The target is a NUDIX domain-containing protein from Nitrosomonas.

Target sequence: MAEHRATPGFSTALMPLVRWIMPSAYVLVRCFYAWLQPSRTMAMVAVWHKKRILLVSHSYKDGYSLPGGVMQRHETPEYGAVRELFEETGIKIEPATLRLADVSTRTSRYGKRTTYLFEVRLGDAPQIRVNGWEITTGSLIDARKACVLCQSADLCCYIEKSLAREKKGQVLRYNNQ

Starting binder sequence: MSEAFRALRELSDRVAEVAERAGEGDEEVVEELREIRGQARDAFFELMDNVDEDDEDEIFRFASRLYRRILALL

Predicted complex (target, then binder):
Amino acid sequence: MAEHRATPGFSTALMPLVRWIMPSAYVLVRCFYAWLQPSRTMAMVAVWHKKRILLVSHSYKDGYSLPGGVMQRHETPEYGAVRELFEETGIKIEPATLRLADVSTRTSRYGKRTTYLFEVRLGDAPQIRVNGWEITTGSLIDARKACVLCQSADLCCYIEKSLAREKKGQVLRYNNQ
Amino acid sequence: MSEAFRALRELSDRVAEVAERAGEGDEEVVEELREIRGQARDAFFELMDNVDEDDEDEIFRFASRLYRRILALL
Repeated sequence: MAEHRATPGFSTALMPLVRWIMPSAYVLVRCFYAWLQPSRTMAMVAVWHKKRILLVSHSYKDGYSLPGGVMQRHETPEYGAVRELFEETGIKIEPATLRLADVSTRTSRYGKRTTYLFEVRLGDAPQIRVNGWEITTGSLIDARKACVLCQSADLCCYIEKSLAREKKGQVLRYNNQ
Repeated sequence: MSEAFRALRELSDRVAEVAERAGEGDEEVVEELREIRGQARDAFFELMDNVDEDDEDEIFRFASRLYRRILALL
């Protein structure tokens, strides 16, 4: 009976209260560990078309960011990135077409966040349909202008490096012909 | 030098001044940095619309570096 009952010491007069508190205590403990479980894994995707990059704006945040979000349980980073992209913008792509551009980890007093940054280059301009609740705007933006629209220095740095790589790649292609 | 590029250089000087004054969590500093961010964005867009192709990379690198510095202070 001890393995299936409340701990010793509770009175019978308190049993109804304990029964209500025990489920609430489980919820509070799980919320506390979820709060203290500072490790979050984010998956984001940079969708490129020519020299333009897809940015989205959230109704609850100031500024622009990449499509993406917190990975669900048992989700690969590639699948999470594709799922968030579809949910936020309606764009469907296969996880296998993603290239991993960066993995970063940030530690703060609120915990640790690991971000997988994927990229994909589309031949045709994608059709964008924002959900309207969380995402208010989504558009392909000239990458140089996008650098100063972002709320994240990391995203700005990524765009700057991507533009530099593309310029270097164009020179190499000319020289190989 | 164009008026917009001069504006970017002035904003860079303001960011340096604000960074020297900045205390952690100072609301007045944060609000001033947000104002500078908006002004830098506007000046950069004006430059991108009016700059010669020869100067684009230097101006872009200056503006992106300034913008990243502002974001690091926020």

Every structure and binding outcome here is computed, not measured.

## Step 1: Arg68Val

The Arg68Val variant is predicted to lose affinity relative to the template, meaning the best design so far. Arg68, on binder helix 3, packs against target Ala153 and Cys156 and forms a salt bridge with Glu160. Valine is short and uncharged, so it probably cannot do either job well, though the variant yields no reliable pose to confirm this. Arg68 stays.

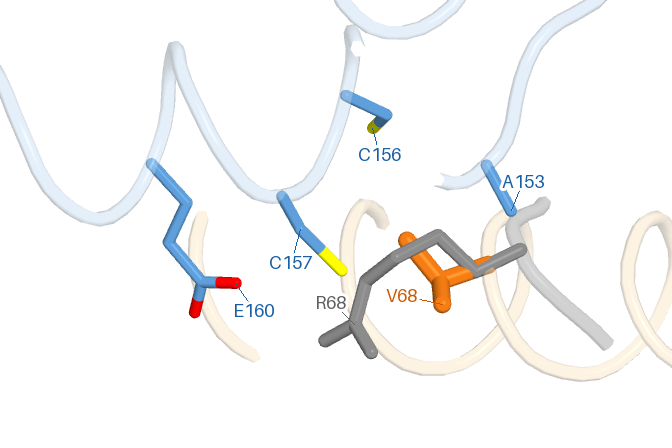
Arg68Val near target Ala153, Cys156, Cys157 and Glu160, with the old side chain gray, the new one orange and target residues blue. Dashes in these pictures mark polar contacts in a single prediction; some don't hold up in repeat predictions, and the text doesn't count them.

## Step 2: Tyr67His

Incorporating Tyr67His is expected to boost affinity greatly. On helix 3, tyrosine packs against target Cys147 and Val148 and hydrogen-bonds to the backbone of Val148 and Cys150. Histidine keeps only the Val148 packing and the Cys150 bond, while binder Arg68 loses touch with target Ala153. These contacts don't explain the gain, though a smaller ring may simply sit more comfortably. This variant becomes the template.

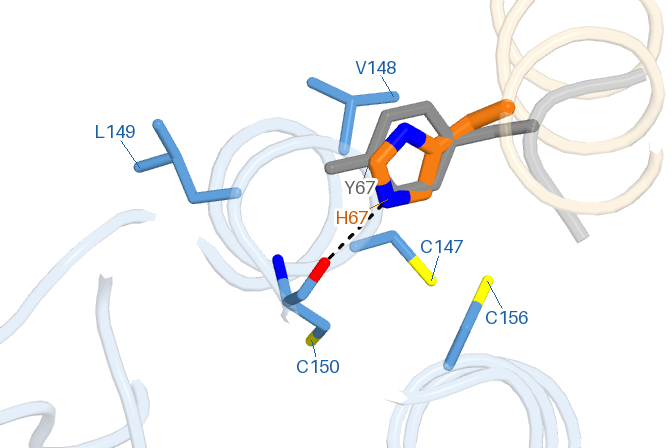
Tyr67His beside target Cys147, Val148, Leu149, Cys150 and Cys156.

## Step 3: Phe45Ile

The way I read the prediction, Phe45Ile is a loss for binding. Phe45, on helix 2, lies across target Lys145, Val148 and Leu149, whereas isoleucine reaches only Lys145. Both are hydrophobic, so what matters is probably the broad ring's coverage of this greasy patch. Phe45 stays.

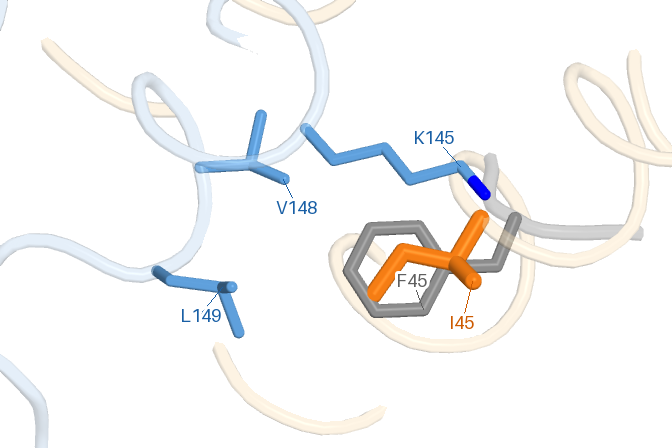
Phe45Ile with target Lys145, Val148 and Leu149.

## Step 4: Glu56Tyr

If Glu56Tyr is introduced, binding is predicted to weaken. Glu56, on helix 3, forms a salt bridge with target Arg144, while tyrosine merely packs against it. A bulky ring may suit this spot poorly, and the lost charge need not be the cause. The template is unchanged.

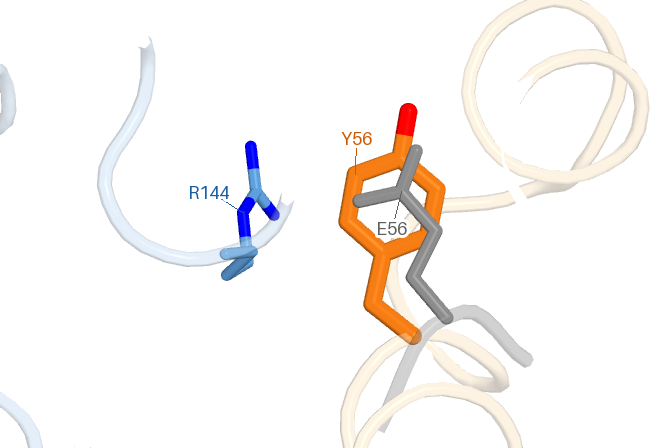
Glu56Tyr next to target Arg144.

## Step 5: Phe44Arg/Glu56Gln/Leu71Met

Versus the template, Phe44Arg/Glu56Gln/Leu71Met is predicted to be a much weaker binder. In the template, Phe44 (helix 2) packs on target Arg144 and Val148, Glu56 pairs with Arg144, and Leu71 (helix 3) rests on the target's loop residues Gln151 and Ser152. The variant cannot be placed with confidence. Adding a positive charge near Arg144 while removing a negative one could be repulsive, but no single edit can be blamed. All are dropped.

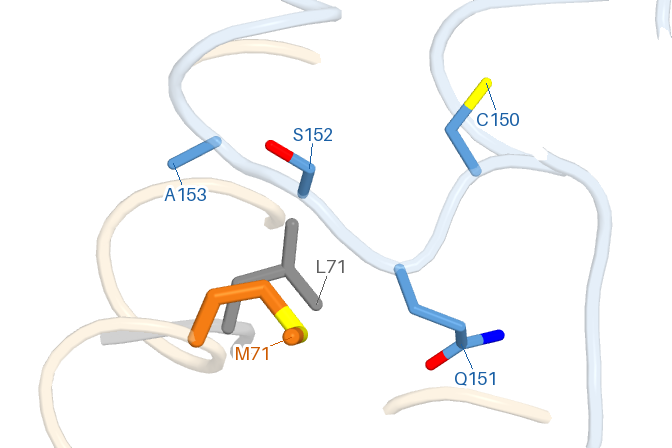
Leu71Met beside target Cys150, Gln151, Ser152 and Ala153.

## Step 6: Phe60Tyr/Leu71Phe

The Phe60Tyr/Leu71Phe variant is expected to lose a great deal of affinity. Phe60, on helix 3, packs against target Arg144, Cys147, Glu160 and Leu163, and Leu71 meets the target loop. Both replacements add bulk, so crowding is plausible, but there is no trustworthy pose to show where. Neither is kept.

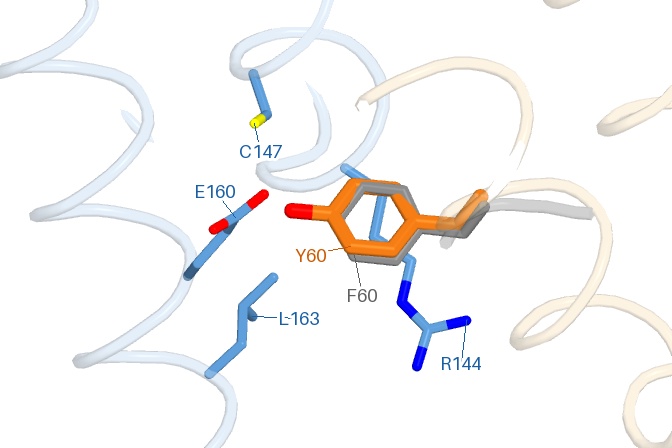
Phe60Tyr among target Arg144, Cys147, Glu160 and Leu163.

## Step 7: His67Asn

Incorporating His67Asn is predicted to reduce affinity sharply. Asparagine still packs on target Val148, but its hydrogen bond goes to the backbone of Cys147 instead of Cys150, which now bonds to binder Arg37. With tyrosine also inferior here, I infer that histidine's compact polar ring has the right reach and shape. His67 stays.

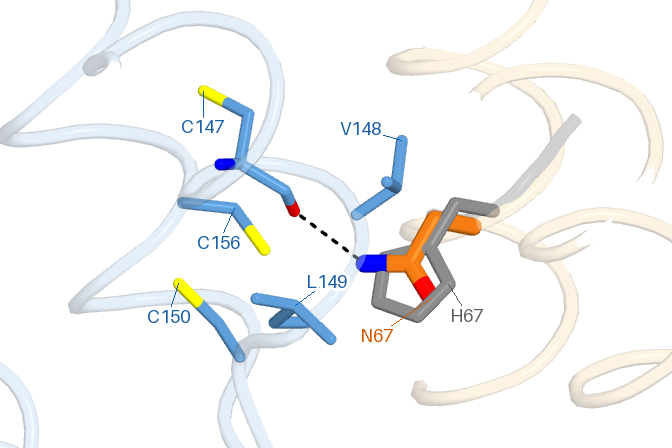
His67Asn beside target Cys147, Val148, Leu149, Cys150 and Cys156.

## Step 8: Glu56Asp/Asp57Tyr/Arg68Asn

As I read it, Glu56Asp/Asp57Tyr/Arg68Asn is a large predicted loss for binding. In the template these helix 3 residues form salt bridges with target Arg144, Lys167 and Glu160, respectively, and Arg68 also packs on Cys156. The edits shorten one charged side chain and neutralize the others, and no dependable pose emerges. Losing Arg68 may contribute, as step 1 suggests, but the effects can't be separated. None is kept.

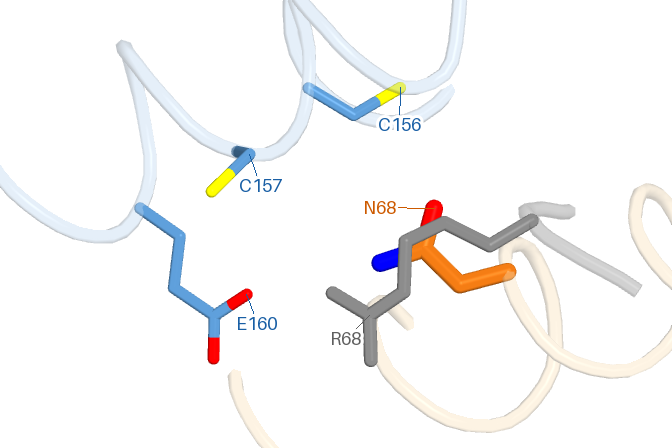
Arg68Asn with target Cys156, Cys157 and Glu160.

## Step 9: Asp57Glu

If Asp57Glu is introduced, modelled binding stays about the same. Aspartate pairs with target Lys167, and the longer glutamate reaches Arg144 as well. The added salt bridge may be worth little because water competes for charged groups. The template keeps Asp57.

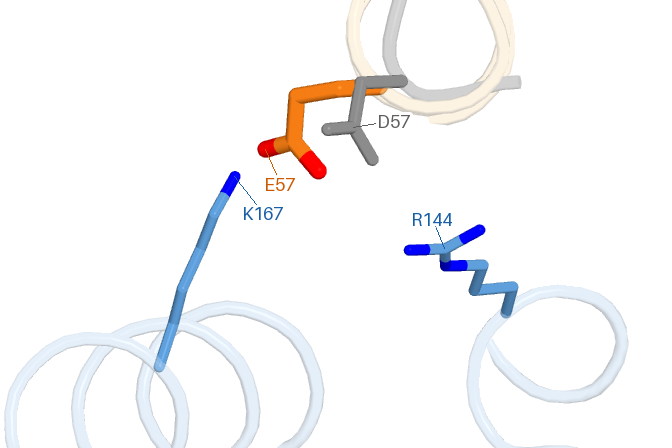
Asp57Glu with target Arg144 and Lys167.

## Step 10: Glu56Ala/Asp57Glu/Ser64Ala

Versus the template, Glu56Ala/Asp57Glu/Ser64Ala is predicted to be the stronger binder. Ala56 and Glu57 only graze target Arg144 and Lys167, where there were salt bridges before. On the same helix, Ser64's hydrogen bond to target Glu160 gives way to packing by alanine.

These polar contacts are evidently dispensable in this combination. Alanine's preference for helices may help, but neither alanine is tested alone. All three edits enter the template.

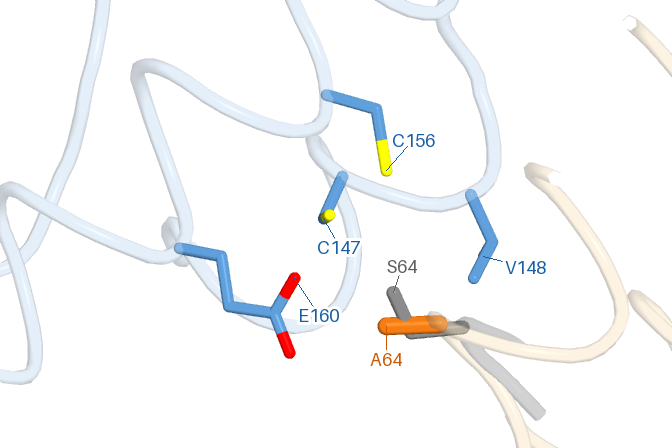
Ser64Ala near target Cys147, Val148, Cys156 and Glu160.

## Step 11: Val30Lys/Met48Leu

The Val30Lys/Met48Leu variant is expected to gain affinity. Both positions are on helix 2, and residue 30 has no lasting target contact before or after. Met48 packs on target Arg144, and leucine extends that to Lys145. The long hydrocarbon stems of these basic residues could suit leucine, although an indirect effect of Lys30 can't be excluded. Both edits carry forward.

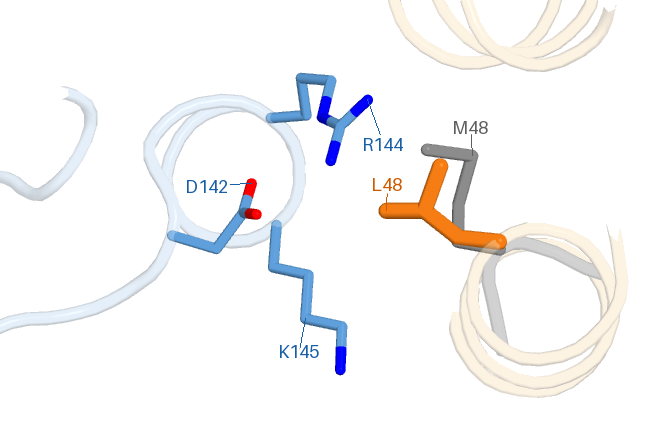
Met48Leu with target Asp142, Arg144 and Lys145.

## Step 12: Phe44Ala

Incorporating Phe44Ala is predicted to reduce affinity severely. The ring's packing on target Arg144 and Val148 disappears, and alanine makes no stable contact in its place. Binder Arg41 also loses its packing and backbone hydrogen bond with target Val148. The ring therefore seems to hold this stretch of helix 2 against the target. The edit is dropped.

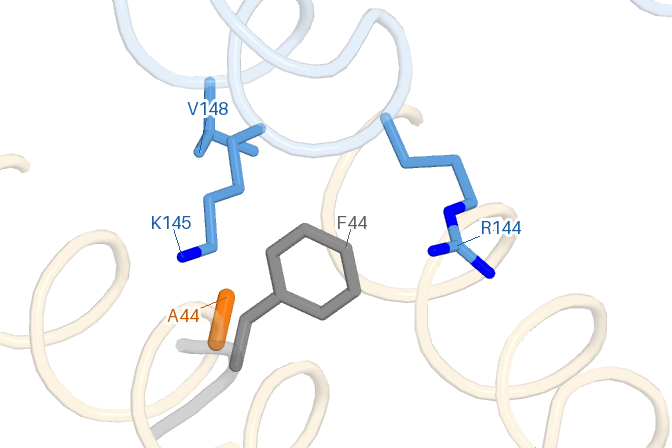
Phe44Ala with target Arg144, Lys145 and Val148.

## Step 13: Asp49Asn

The way I see it, Asp49Asn is a predicted non-event for binding. Asp49, on helix 2, forms a salt bridge with target Lys145, which neutral asparagine only brushes. That charge pair apparently contributes little. The template keeps Asp49.

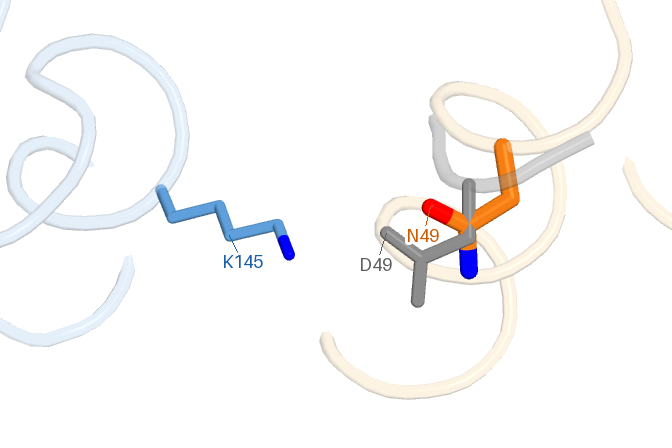
Asp49Asn next to target Lys145.

## Step 14: Arg37Gln/Phe60Leu

If Arg37Gln/Phe60Leu is introduced, binding is expected to stay about the same. Arg37, on helix 2, only skims target Gln151, and glutamine has no persistent contact. Leu60 keeps the packing on target Arg144 and Cys147 but gives up Glu160 and Leu163.

Binder Leu48 and Asp49 also lose their contacts with target Lys145, and binder Glu53 loses its salt bridge with Arg144. Position 60 seems not to need a ring, but neither edit is adopted.

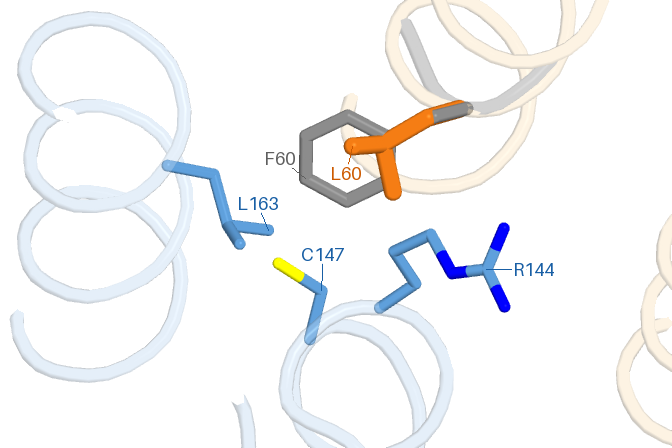
Phe60Leu with target Arg144, Cys147 and Leu163, showing the old binder laid onto the new pose.

## Step 15: Phe44Tyr/Phe60Ile

Versus the template, Phe44Tyr/Phe60Ile is probably the stronger binder, going by the prediction. Tyr44 preserves the ring's packing on target Arg144 and Val148 and adds a hydrogen bond to the Arg144 backbone. Ile60 retains only the Arg144 contact.

Elsewhere, binder Arg37 gains a salt bridge with target Asp62, binder Glu53 switches from target Arg144 to Lys51, and binder Leu48 and Asp49 let go of target Lys145. The new hydrogen bond and a better fit of the smaller isoleucine are both plausible, unseparated causes. Both edits join the template.

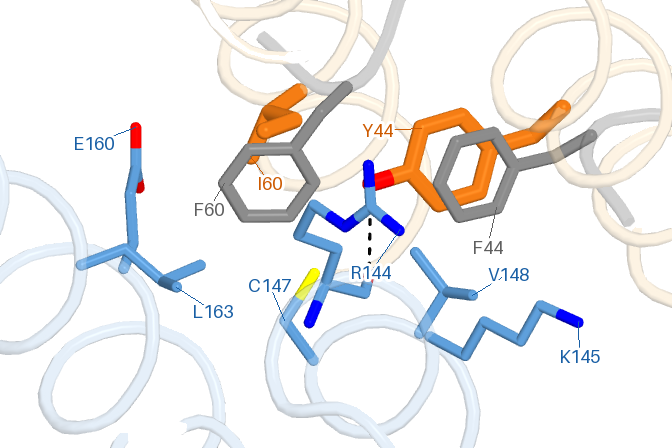
Phe60Ile and Phe44Tyr with target Arg144, Lys145, Cys147, Val148, Glu160 and Leu163.

## Step 16: Ala64Leu/Leu71Met

The Ala64Leu/Leu71Met variant is predicted to lose much of the template's affinity. Ala64 lightly touches target Cys147, Val148, Cys156 and Glu160, whereas leucine packs on Cys147 and Glu160. Met71 keeps target Gln151 but trades Ser152 for Cys156.

Binder His67 and Arg68 both lose their packing on target Cys156, and Arg68 also leaves Ala153. New polar links, from binder Arg37 to target Gln151 and binder Asp49 to target Lys145, don't compensate. Either edit could be displacing helix 3, and both are dropped.

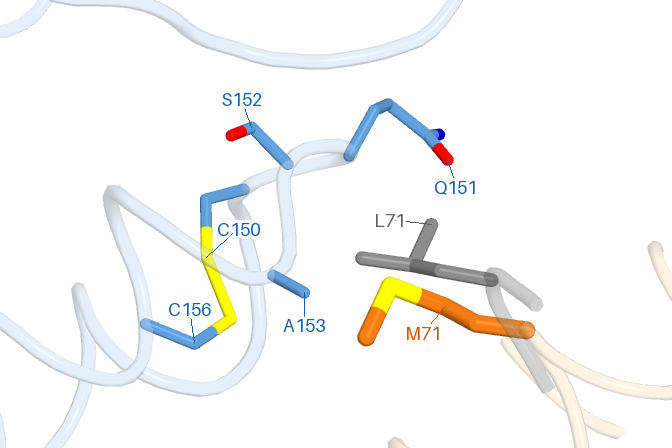
Leu71Met with target Cys150, Gln151, Ser152, Ala153 and Cys156.

## What the predictions favor

The best design is the template from step 15, carrying Val30Lys/Phe44Tyr/Met48Leu/Glu56Ala/Asp57Glu/Phe60Ile/Ser64Ala/Tyr67His. Its interface is modelled with confidence, and its predicted binding is far better than the starting binder's.

Final binder sequence: MSEAFRALRELSDRVAEVAERAGEGDEEVKEELREIRGQARDAYFELLDNVDEDDAEEIIRFAARLHRRILALL

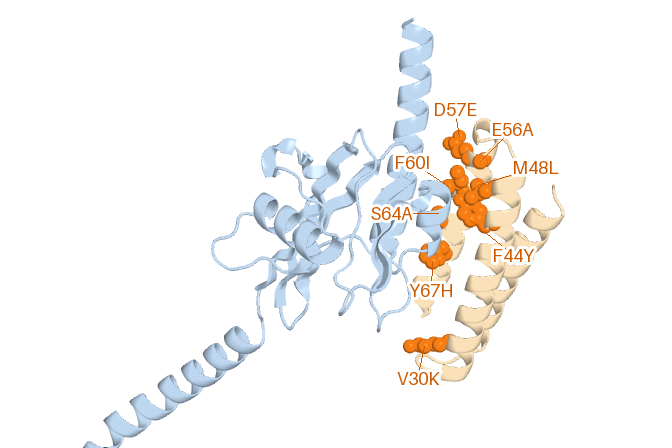
The final complex, with the target pale blue, the binder pale orange and side chains that differ from the start as orange spheres.

The predictions favor a binder that closely covers the target from Arg144 to Leu149 and hydrogen-bonds to the backbone there and at Cys150. On binder helix 2, that means aromatic rings at 44 and 45, with Arg41 bonding to the target's Val148 backbone. Tyr44 and Leu48 each arrive in a successful pair of edits.

On helix 3, the clearest preferences are histidine at 67, against target Val148 and Cys150, and a long, positive arginine at 68, reaching target Cys156 and Glu160. The best design also has a medium-sized hydrophobic residue at 60, alanine at 64 and leucine at 71. Salt bridges from positions 49, 56 and 57 appear negotiable.

Avoid removing the rings at 44 or 45, swapping His67 for tyrosine or asparagine, shortening Arg68, or putting tyrosine at 56. Be wary too of extra bulk at 60 or 64 and of replacing Leu71, although those edits fare poorly only in combinations and are never tested alone.